# Reading a nanobody interface with transcription elongation factor 1 homolog

Target, transcription elongation factor 1 homolog: MQYCTDLTTNKALLSDPMARRKSKRKPPPKKKMTGNLDTQFTCPFCNHEKSCDVKMERTRNTGIISCSVCLEEFQTPITYLSEPVDVYSDWIDACEAANQ

Starting nanobody (VHH): QVQLQESGGGLVQAGGSLRLSCAASRSDFLILGMNWYRQPPGMQRELVATISFLGTTYYADSVKGRFTISRDRARNTVYLQMNSLKPEDTGVYYCNAGIFDRETRELNDYWGQGTQVTVSS

Predicted starting complex, target first:
């Protein structure tokens, strides 16, 4: 069993601090911060929408995805053809395999 | 494409129980988290309970200890067991699911049509 399913994280889901923290960082900088600029994903652990950002560390052939709400993270090998959604798909595949 | 269908709503006396069900029409799509929202009369829709892809659950403070969300992965169905119901729980209850389509590589939200829950005092 991965986590207690009924109590330890219940209060976090009622907050939407992610959207507010993003607005606290205005104005949006025009910078290339690695592969998560236009793509945000729903966390498989806490189910917060648009909480997961992907870093594509291409010099290390590593994609890293993390949730800004529950802080769960995953990393996986990437190639030069990989996109942020591929890292997310790998994370979901790993989660699915763990459930079986 | 994917359709979510709620059932189990109705009229119940305060202190009673209802069990809502939400079934997804397709099993070939990867269904991530599933949620229950409710819309009380004259108010905005609010999140009631969620169950993540990995089975982690979350509840609104107003329903903690009274409501239980669960899912049956084999049937693509989520349930909301509602106990110790109060008139304040009255509203239209909506099922919502995030779905990742591996072929199109898109994450989309789907909503059911809603089921009415009315709790009389």
């Amino acid at each position: 069993m991965q986590y207690c399913t009924d109590l330890t994280t219940n209060k976090a889901l009622l907050s939407d601090p992610m959207a507010r923290r993003k607005s606290k960082r205005k104005p949006p900088p025009k910078k290339k911060m690695t592969g998560n600029l236009d793509t945000q994903f729903t966390c498989p652990f806490c189910n917060h929408e648009k909480s997961c950002d992907v870093k594509m560390e291409r010099t290390r052939n590593t994609g890293i995805i993390s949730c800004s709400v529950c802080l769960e993270e995953f990393q996986t090998p990437i190639t030069y053809l990989s996109e942020p959604v591929d890292v997310y798909s790998d994370w979901i595949d790993a989660c699915e395999a763990a459930n079986q | 494409q994917v359709q979510l269908q709620e059932s189990g709503g109705g009229l119940v006396q305060a202190g009673g129980s209802l069990r809502l069900s939400c079934a997804a029409s397709r099993s070939d799509f990867l269904i991530l988290g599933m949620n229950w929202y409710r819309q009380p009369p004259g108010m905005q829709r609010e999140l009631v309970a969620t169950i993540s892809f990995l089975g982690t659950t979350y509840y609104a403070d107003s329903v903690k200890g009274r409501f239980t969300i669960s899912r049956d992965r084999a049937r693509n169905t989520v349930y909301l067991q509602m106990n110790s119901l109060k008139p304040e729980d009255t509203g239209v209850y909506y099922c919502n699911a995030g779905i990742f389509d591996r072929e199109t590589r898109e994450l989309n939200d789907y909503w059911g049509q809603g089921t009415q829950v009315t709790v009389s005092s």

The site combines a target loop, including T42, P44, F45, C46 and N47, with a helical face where V85, Y88, I92 and C95 lie among the acidic D86, D93 and E96. The nanobody meets it with its three binding loops, CDR1, CDR2 and CDR3. Numbering is sequential along each chain and follows no antibody scheme.

All structures and binding effects here are computed rather than measured. Each round makes substitutions in the binder and compares the result with the parent sequence, the best design up to that point.

## Around the target loop

Q: In CDR2, F53 rests against target P44, I92, C95 and E96 and shares a backbone hydrogen bond with P44. Should F53->W be considered a gain-of-binding variant?

A: No, it is predicted to lose binding. The variant cannot be placed reliably, so its contacts are unknown, but the larger indole ring may not fit between loop and helix.

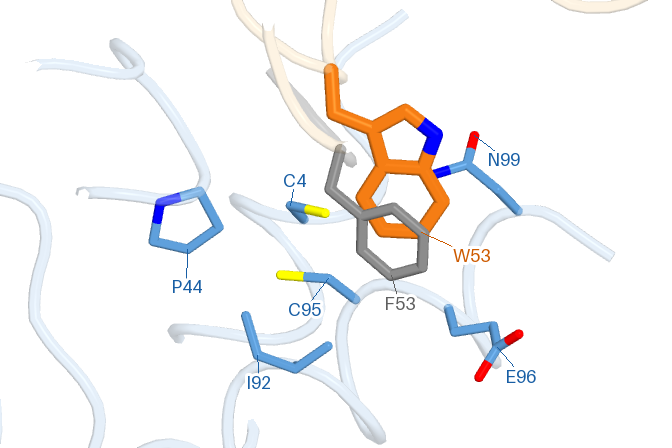
F53->W near target P44, I92, C95 and E96, with the old side chain gray, the new one orange and target residues blue. In every panel, a dashed line is a polar contact in that particular model; the description keeps to bonds found in a majority of the models.

Q: L107 in CDR3 lies against target F41 and T42. Is complex formation favoured or disfavoured by L107->E?

A: Favoured, by prediction, and E107 joins the parent sequence. Glutamate hydrogen-bonds to the backbone and side chain of T42, which suggests that this spot suits a polar partner. The binder also shifts, bringing its F53 backbone into a hydrogen bond with target N99 and its framework R73 against the same residue.

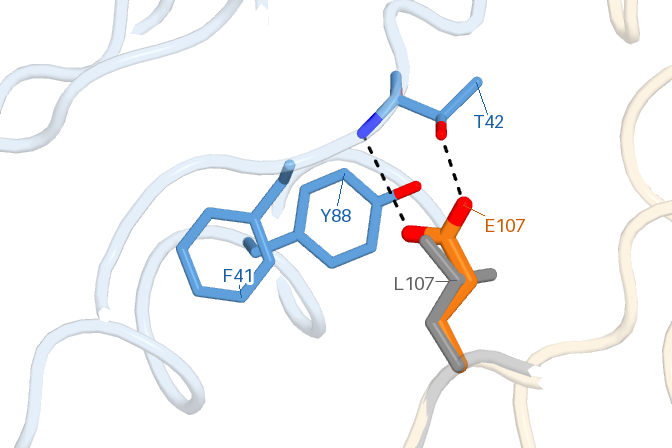
L107->E beside target F41, T42 and Y88, with the old binder overlaid on the new pose.

Q: G33 in CDR1 only grazes target N47. Might G33->T be expected to bind more poorly?

A: Yes, much poorer binding is expected, and no dependable bound structure emerges. A branched side chain may crowd this position or prevent a backbone shape that glycine allows.

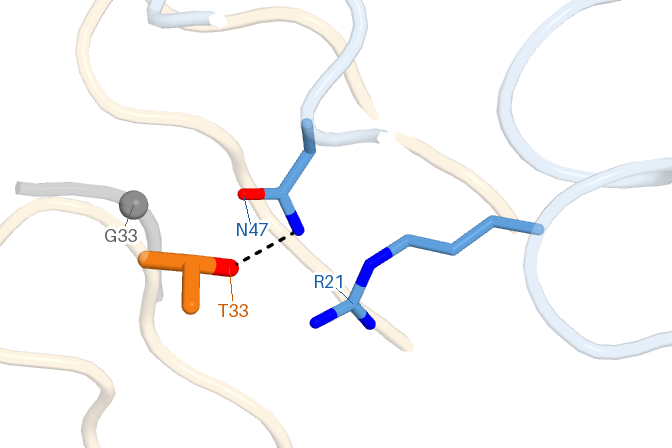
G33->T with target R21 and N47.

Q: With E107 present, binder F53 keeps its earlier contacts and also bonds to target N99. How does F53->W affect the thermodynamic favourability of binding now?

A: Computed favourability goes down, and the placement is again uncertain. Tryptophan loses in both backgrounds, consistent with a size limit here.

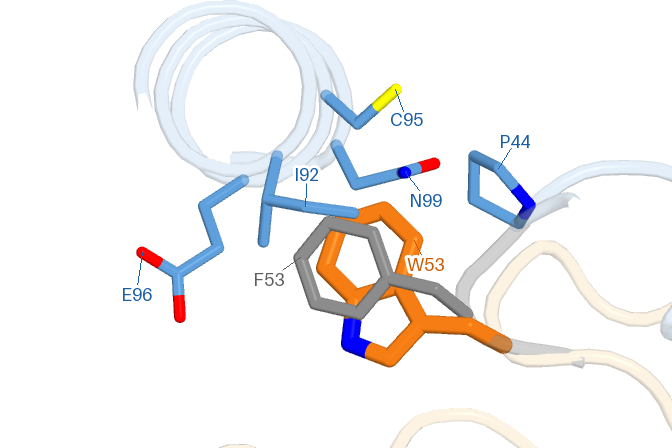
F53->W among target P44, I92, C95, E96 and N99.

Q: S52 in CDR2 hydrogen-bonds to the backbone of target P44 and F45 and nestles against F45 and C46. Is S52->Q a stronger binder than the parent sequence, or a weaker one?

A: A weaker one, as modelled. Glutamine rests on target N47 instead, and the binder moves, costing F53 its hydrogen bonds to P44 and N99 and its contact with C95. Serine's short reach probably lets CDR2 sit close while bonding to the loop.

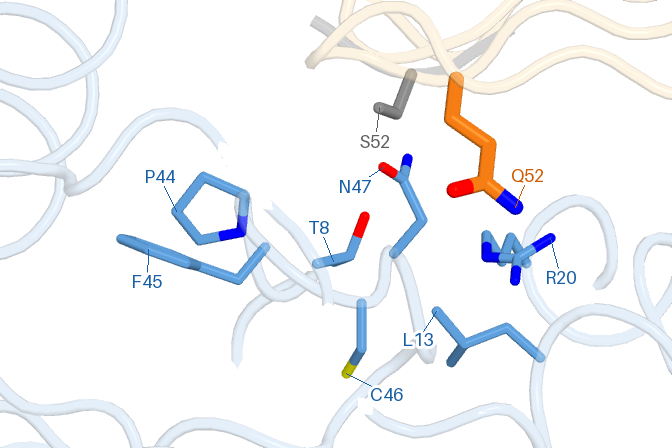
S52->Q beside target P44, F45, C46 and N47.

## The helical face and its surroundings

Q: L32 in CDR1 contacts target I92, while D109 in CDR3 sits near the similarly charged target E49. Does L32->R + D109->Y count as a gain-of-binding variant?

A: No, a large loss is predicted, with no trustworthy geometry. Arginine may suit nonpolar I92 badly and tyrosine may be too bulky, but this round cannot separate their effects.

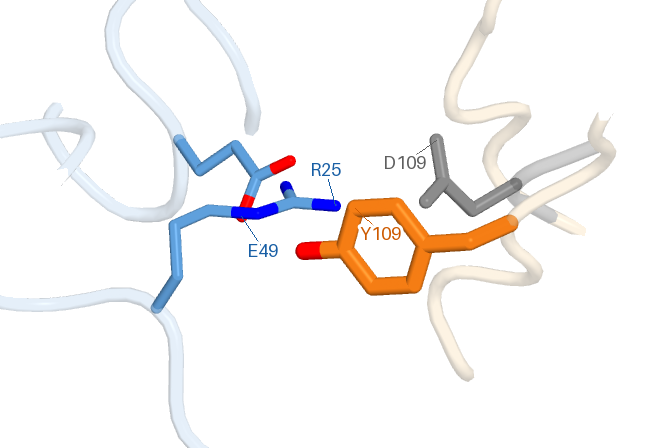
D109->Y near target R25 and E49, with the variant overlaid on the earlier pose.

Q: Binder F53 spans target P44 and the helix, and binder E107 bonds to target T42. Does F53->Q + E107->L favour or disfavour complex formation?

A: Formation is predicted to be strongly disfavoured, and the new contacts are unresolved. Leucine has already fared worse at 107, and losing the aromatic surface at 53 plausibly adds to the cost.

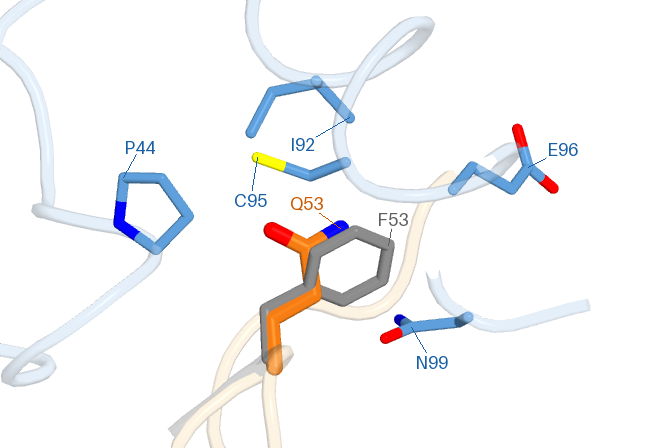
F53->Q near target P44, I92, C95 and E96, with the variant superimposed on the earlier pose.

Q: Binder L32 leans on target I92. Might L32->Q alone be expected to bind more poorly?

A: Yes, poorer binding is expected. No reliable structure shows why, but a preference for nonpolar contact with I92 would fit both this result and the round containing R32.

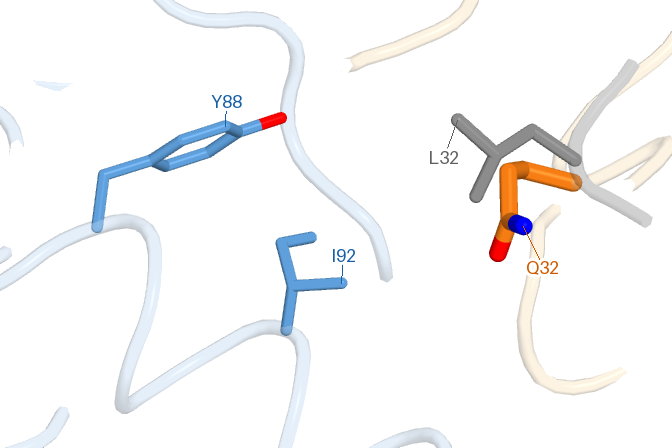
L32->Q beside target Y88 and I92.

Q: F100 in CDR3 covers target V85, Y88 and S89. How is the thermodynamic favourability of binding affected by F100->I?

A: It goes down in the prediction, which leaves the binder's position uncertain. Isoleucine is also hydrophobic, so the breadth of the flat ring may be what matters on this patch.

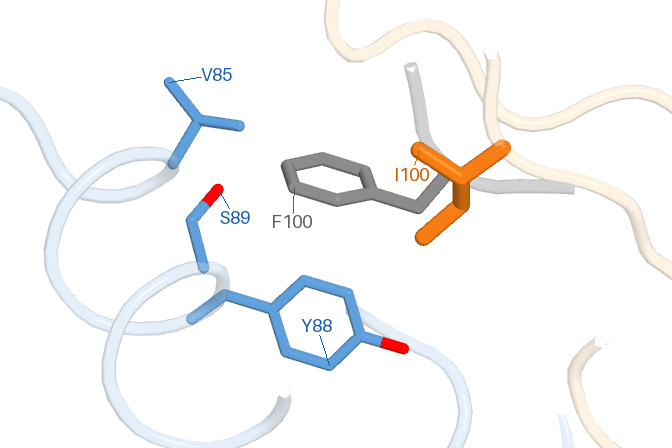
F100->I with target V85, Y88 and S89.

## Along CDR2

Q: Binder L54 touches target P44, F45 and C95, and its backbone hydrogen-bonds to that of P44. Which better describes L54->V: a stronger binder than the parent sequence, or a weaker one?

A: A stronger binder is predicted, and V54 is carried forward. Valine keeps the same contacts, so they do not explain the gain. Its shorter, less flexible side chain may simply settle in more easily.

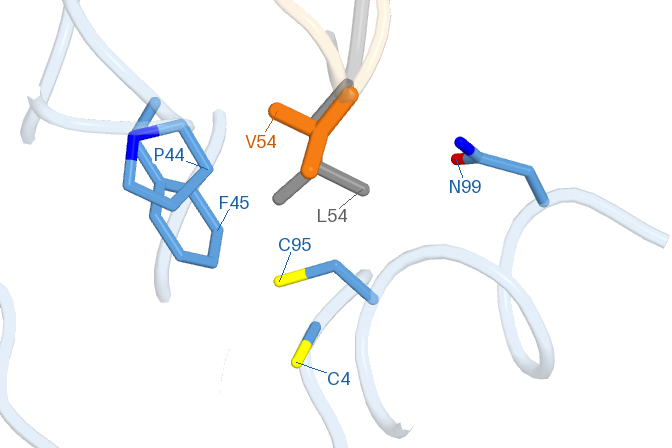
L54->V against target P44, F45 and C95.

Q: Binder F53 still lies between loop and helix, its backbone bonded to target P44 and N99. Should F53->P be considered a gain-of-binding variant?

A: No, predicted binding falls sharply, and no convincing complex emerges. Proline lacks both an aromatic ring and a backbone NH, so it probably sacrifices packing and hydrogen bonding together.

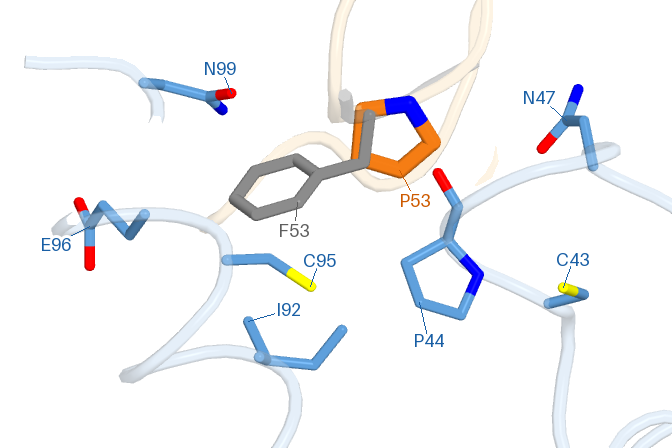
F53->P near target P44, I92, C95 and N99, with the variant overlaid on the earlier pose.

Q: Binder T50 sits against target N47. Is complex formation favoured or disfavoured by T50->M?

A: Neither; modelled formation is about the same, and the parent sequence stays. Methionine still touches N47. The binder shifts, separating its L32 from target I92 and bringing its R45 near the likewise positive target R21, with no clear net effect.

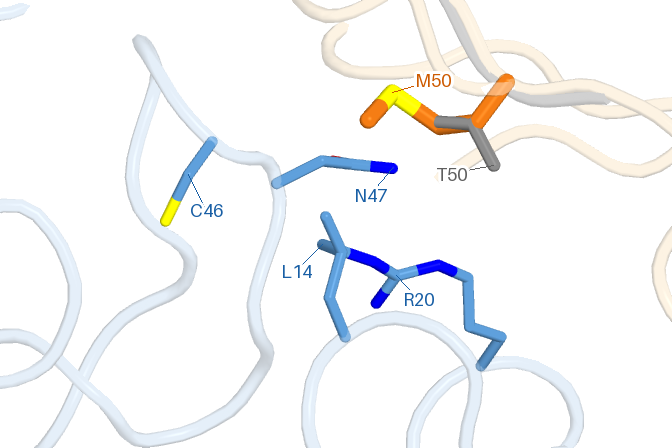
T50->M near target C46 and N47, with the old binder superimposed on the new pose.

Q: Binder I51 scarcely reaches target N47, whereas S52 bonds to the backbone of target P44 and F45. Might I51->M + S52->G be expected to bind more poorly?

A: Yes, far poorer binding is expected. M51 remains marginal and G52 only brushes the loop, while binder T50 trades packing for a hydrogen bond with N47. Losing the serine hydroxyl is a plausible cause, although neither substitution is tested alone.

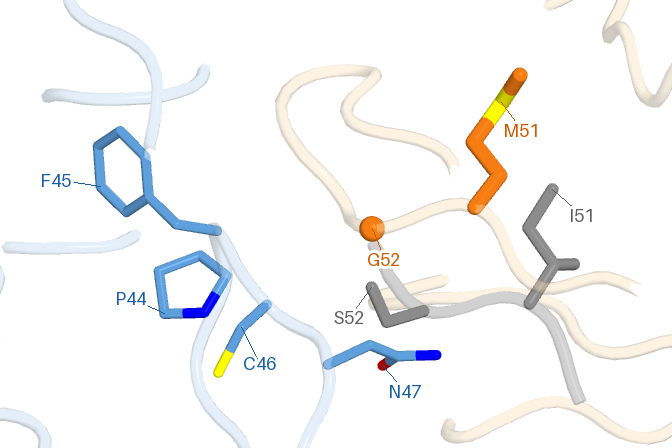
I51->M + S52->G beside target P44, F45, C46 and N47.

Q: Binder F53 contacts target P44, I92, C95, E96 and N99. What does F53->I do to the thermodynamic favourability of binding?

A: It goes down, as computed. Isoleucine keeps the P44 backbone bond and touches P44 and E96, but loses I92, C95 and N99. In the shifted complex, binder L30 meets E96 and binder R73 bonds to the N99 backbone. These additions apparently cannot replace the phenyl ring's reach across the helix.

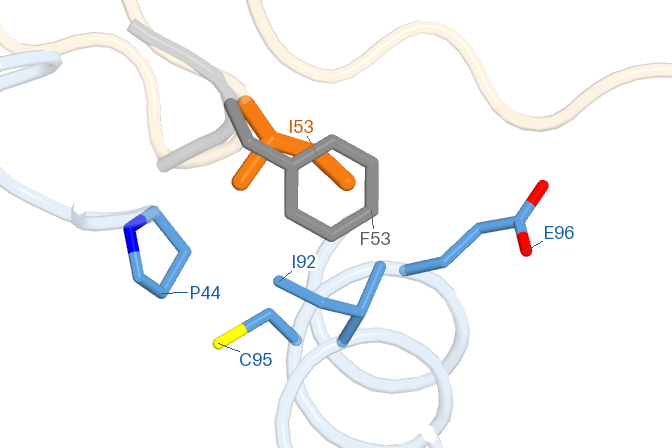
F53->I with target P44, I92, C95 and E96, the old binder overlaid on the new pose.

## CDR3 and the near side of CDR2

Q: In CDR3, I99 has no lasting target contact, while D109 forms a salt bridge with target R25 but lies near the acidic target E49. Is I99->T + D109->S a stronger or a weaker binder than the parent sequence?

A: A much stronger one, by prediction, and both substitutions are kept. Neither new residue contacts the target steadily; the binder shifts, and its L30 loses a contact with target I92. The contacts offer no clear explanation. Relief of repulsion from E49 without added bulk, or a change in CDR3 shape, might contribute, but neither substitution can take the credit alone.

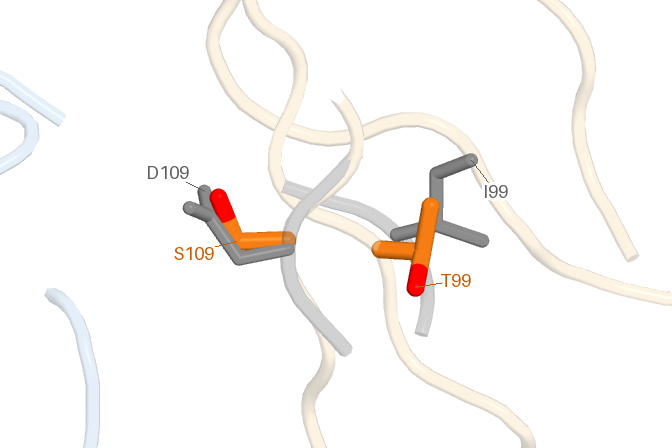
I99->T + D109->S, with the old binder overlaid on the new pose and no target residue near enough to draw.

Q: In this parent sequence, T50 still rests on target N47. Should T50->M be considered a gain-of-binding variant here?

A: No, it is predicted to be roughly neutral, and T50 stays. Methionine keeps the N47 contact, while binder S52 loses its contact with target C46. Position 50 seems to tolerate either side chain.

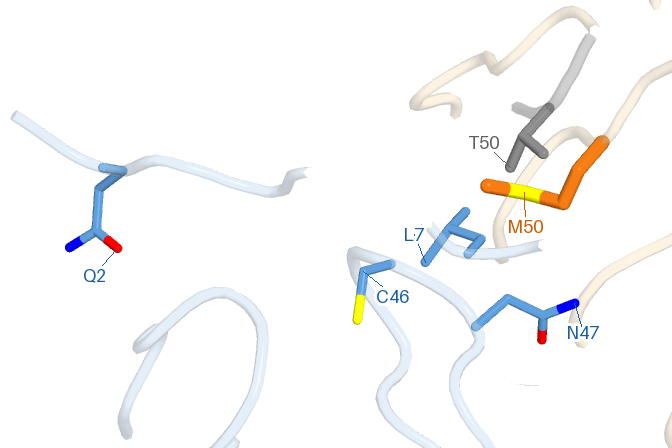
T50->M with target Q2, L7, C46 and N47.

Q: Binder S52 hydrogen-bonds to the target backbone at P44 and F45, and binder E107 bonds to and lies against target T42. Is complex formation favoured or disfavoured by S52->P + E107->Y?

A: Strongly disfavoured, according to the prediction. Proline touches F45 and tyrosine touches T42, but neither retains the hydrogen bonds. The binder moves, and its T56 also loses a bond to the F45 backbone. The missing polar contacts probably explain the decline, though each substitution's share is unknown.

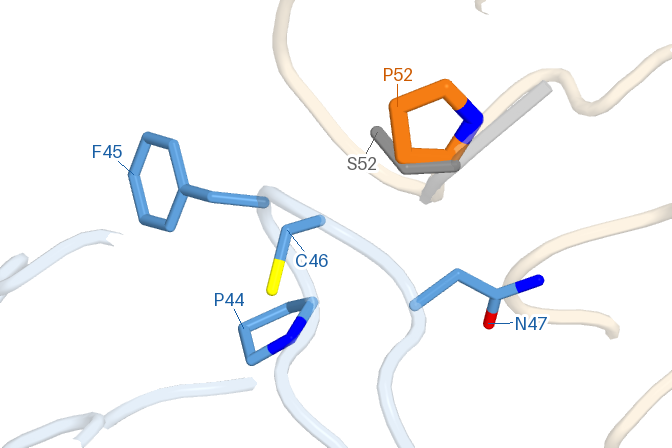
S52->P beside target P44, F45, C46 and N47.

## The interface as a whole

The best design carries L54->V + I99->T + L107->E + D109->S and is predicted to bind far better than the starting nanobody, with a confidently modelled interface.

Final sequence: QVQLQESGGGLVQAGGSLRLSCAASRSDFLILGMNWYRQPPGMQRELVATISFVGTTYYADSVKGRFTISRDRARNTVYLQMNSLKPEDTGVYYCNAGTFDRETREENSYWGQGTQVTVSS

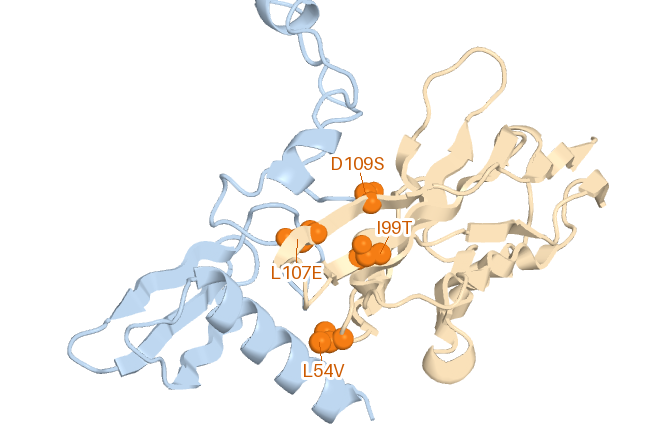
The whole final complex, with the target pale blue, the binder pale orange and the side chains that differ from the start as orange spheres.

Along the target loop, the predictions favour well-placed hydrogen bonds: a small hydroxyl at binder position 52 for the P44 and F45 backbone, and glutamate at 107 for T42. Between loop and helix, they favour phenylalanine at binder position 53 and compact valine at 54. On the helix, they favour nonpolar leucine at 32 against target I92 and an aromatic ring at 100 over target V85, Y88 and S89.

The modelled complex also pairs binder R102 with target D93 and E96, and binder R105 with target E83 and D86, although no round tests these salt bridges. The small polar binder residues T99 and S109 are favoured as a pair, and position 50 accepts threonine or methionine.

The predictions argue against replacing binder G33 with threonine, making position 32 polar, exchanging the phenyl ring at 53 for something larger or nonaromatic, putting isoleucine at 100, or giving up the hydrogen bonds that S52 and E107 make to the target loop.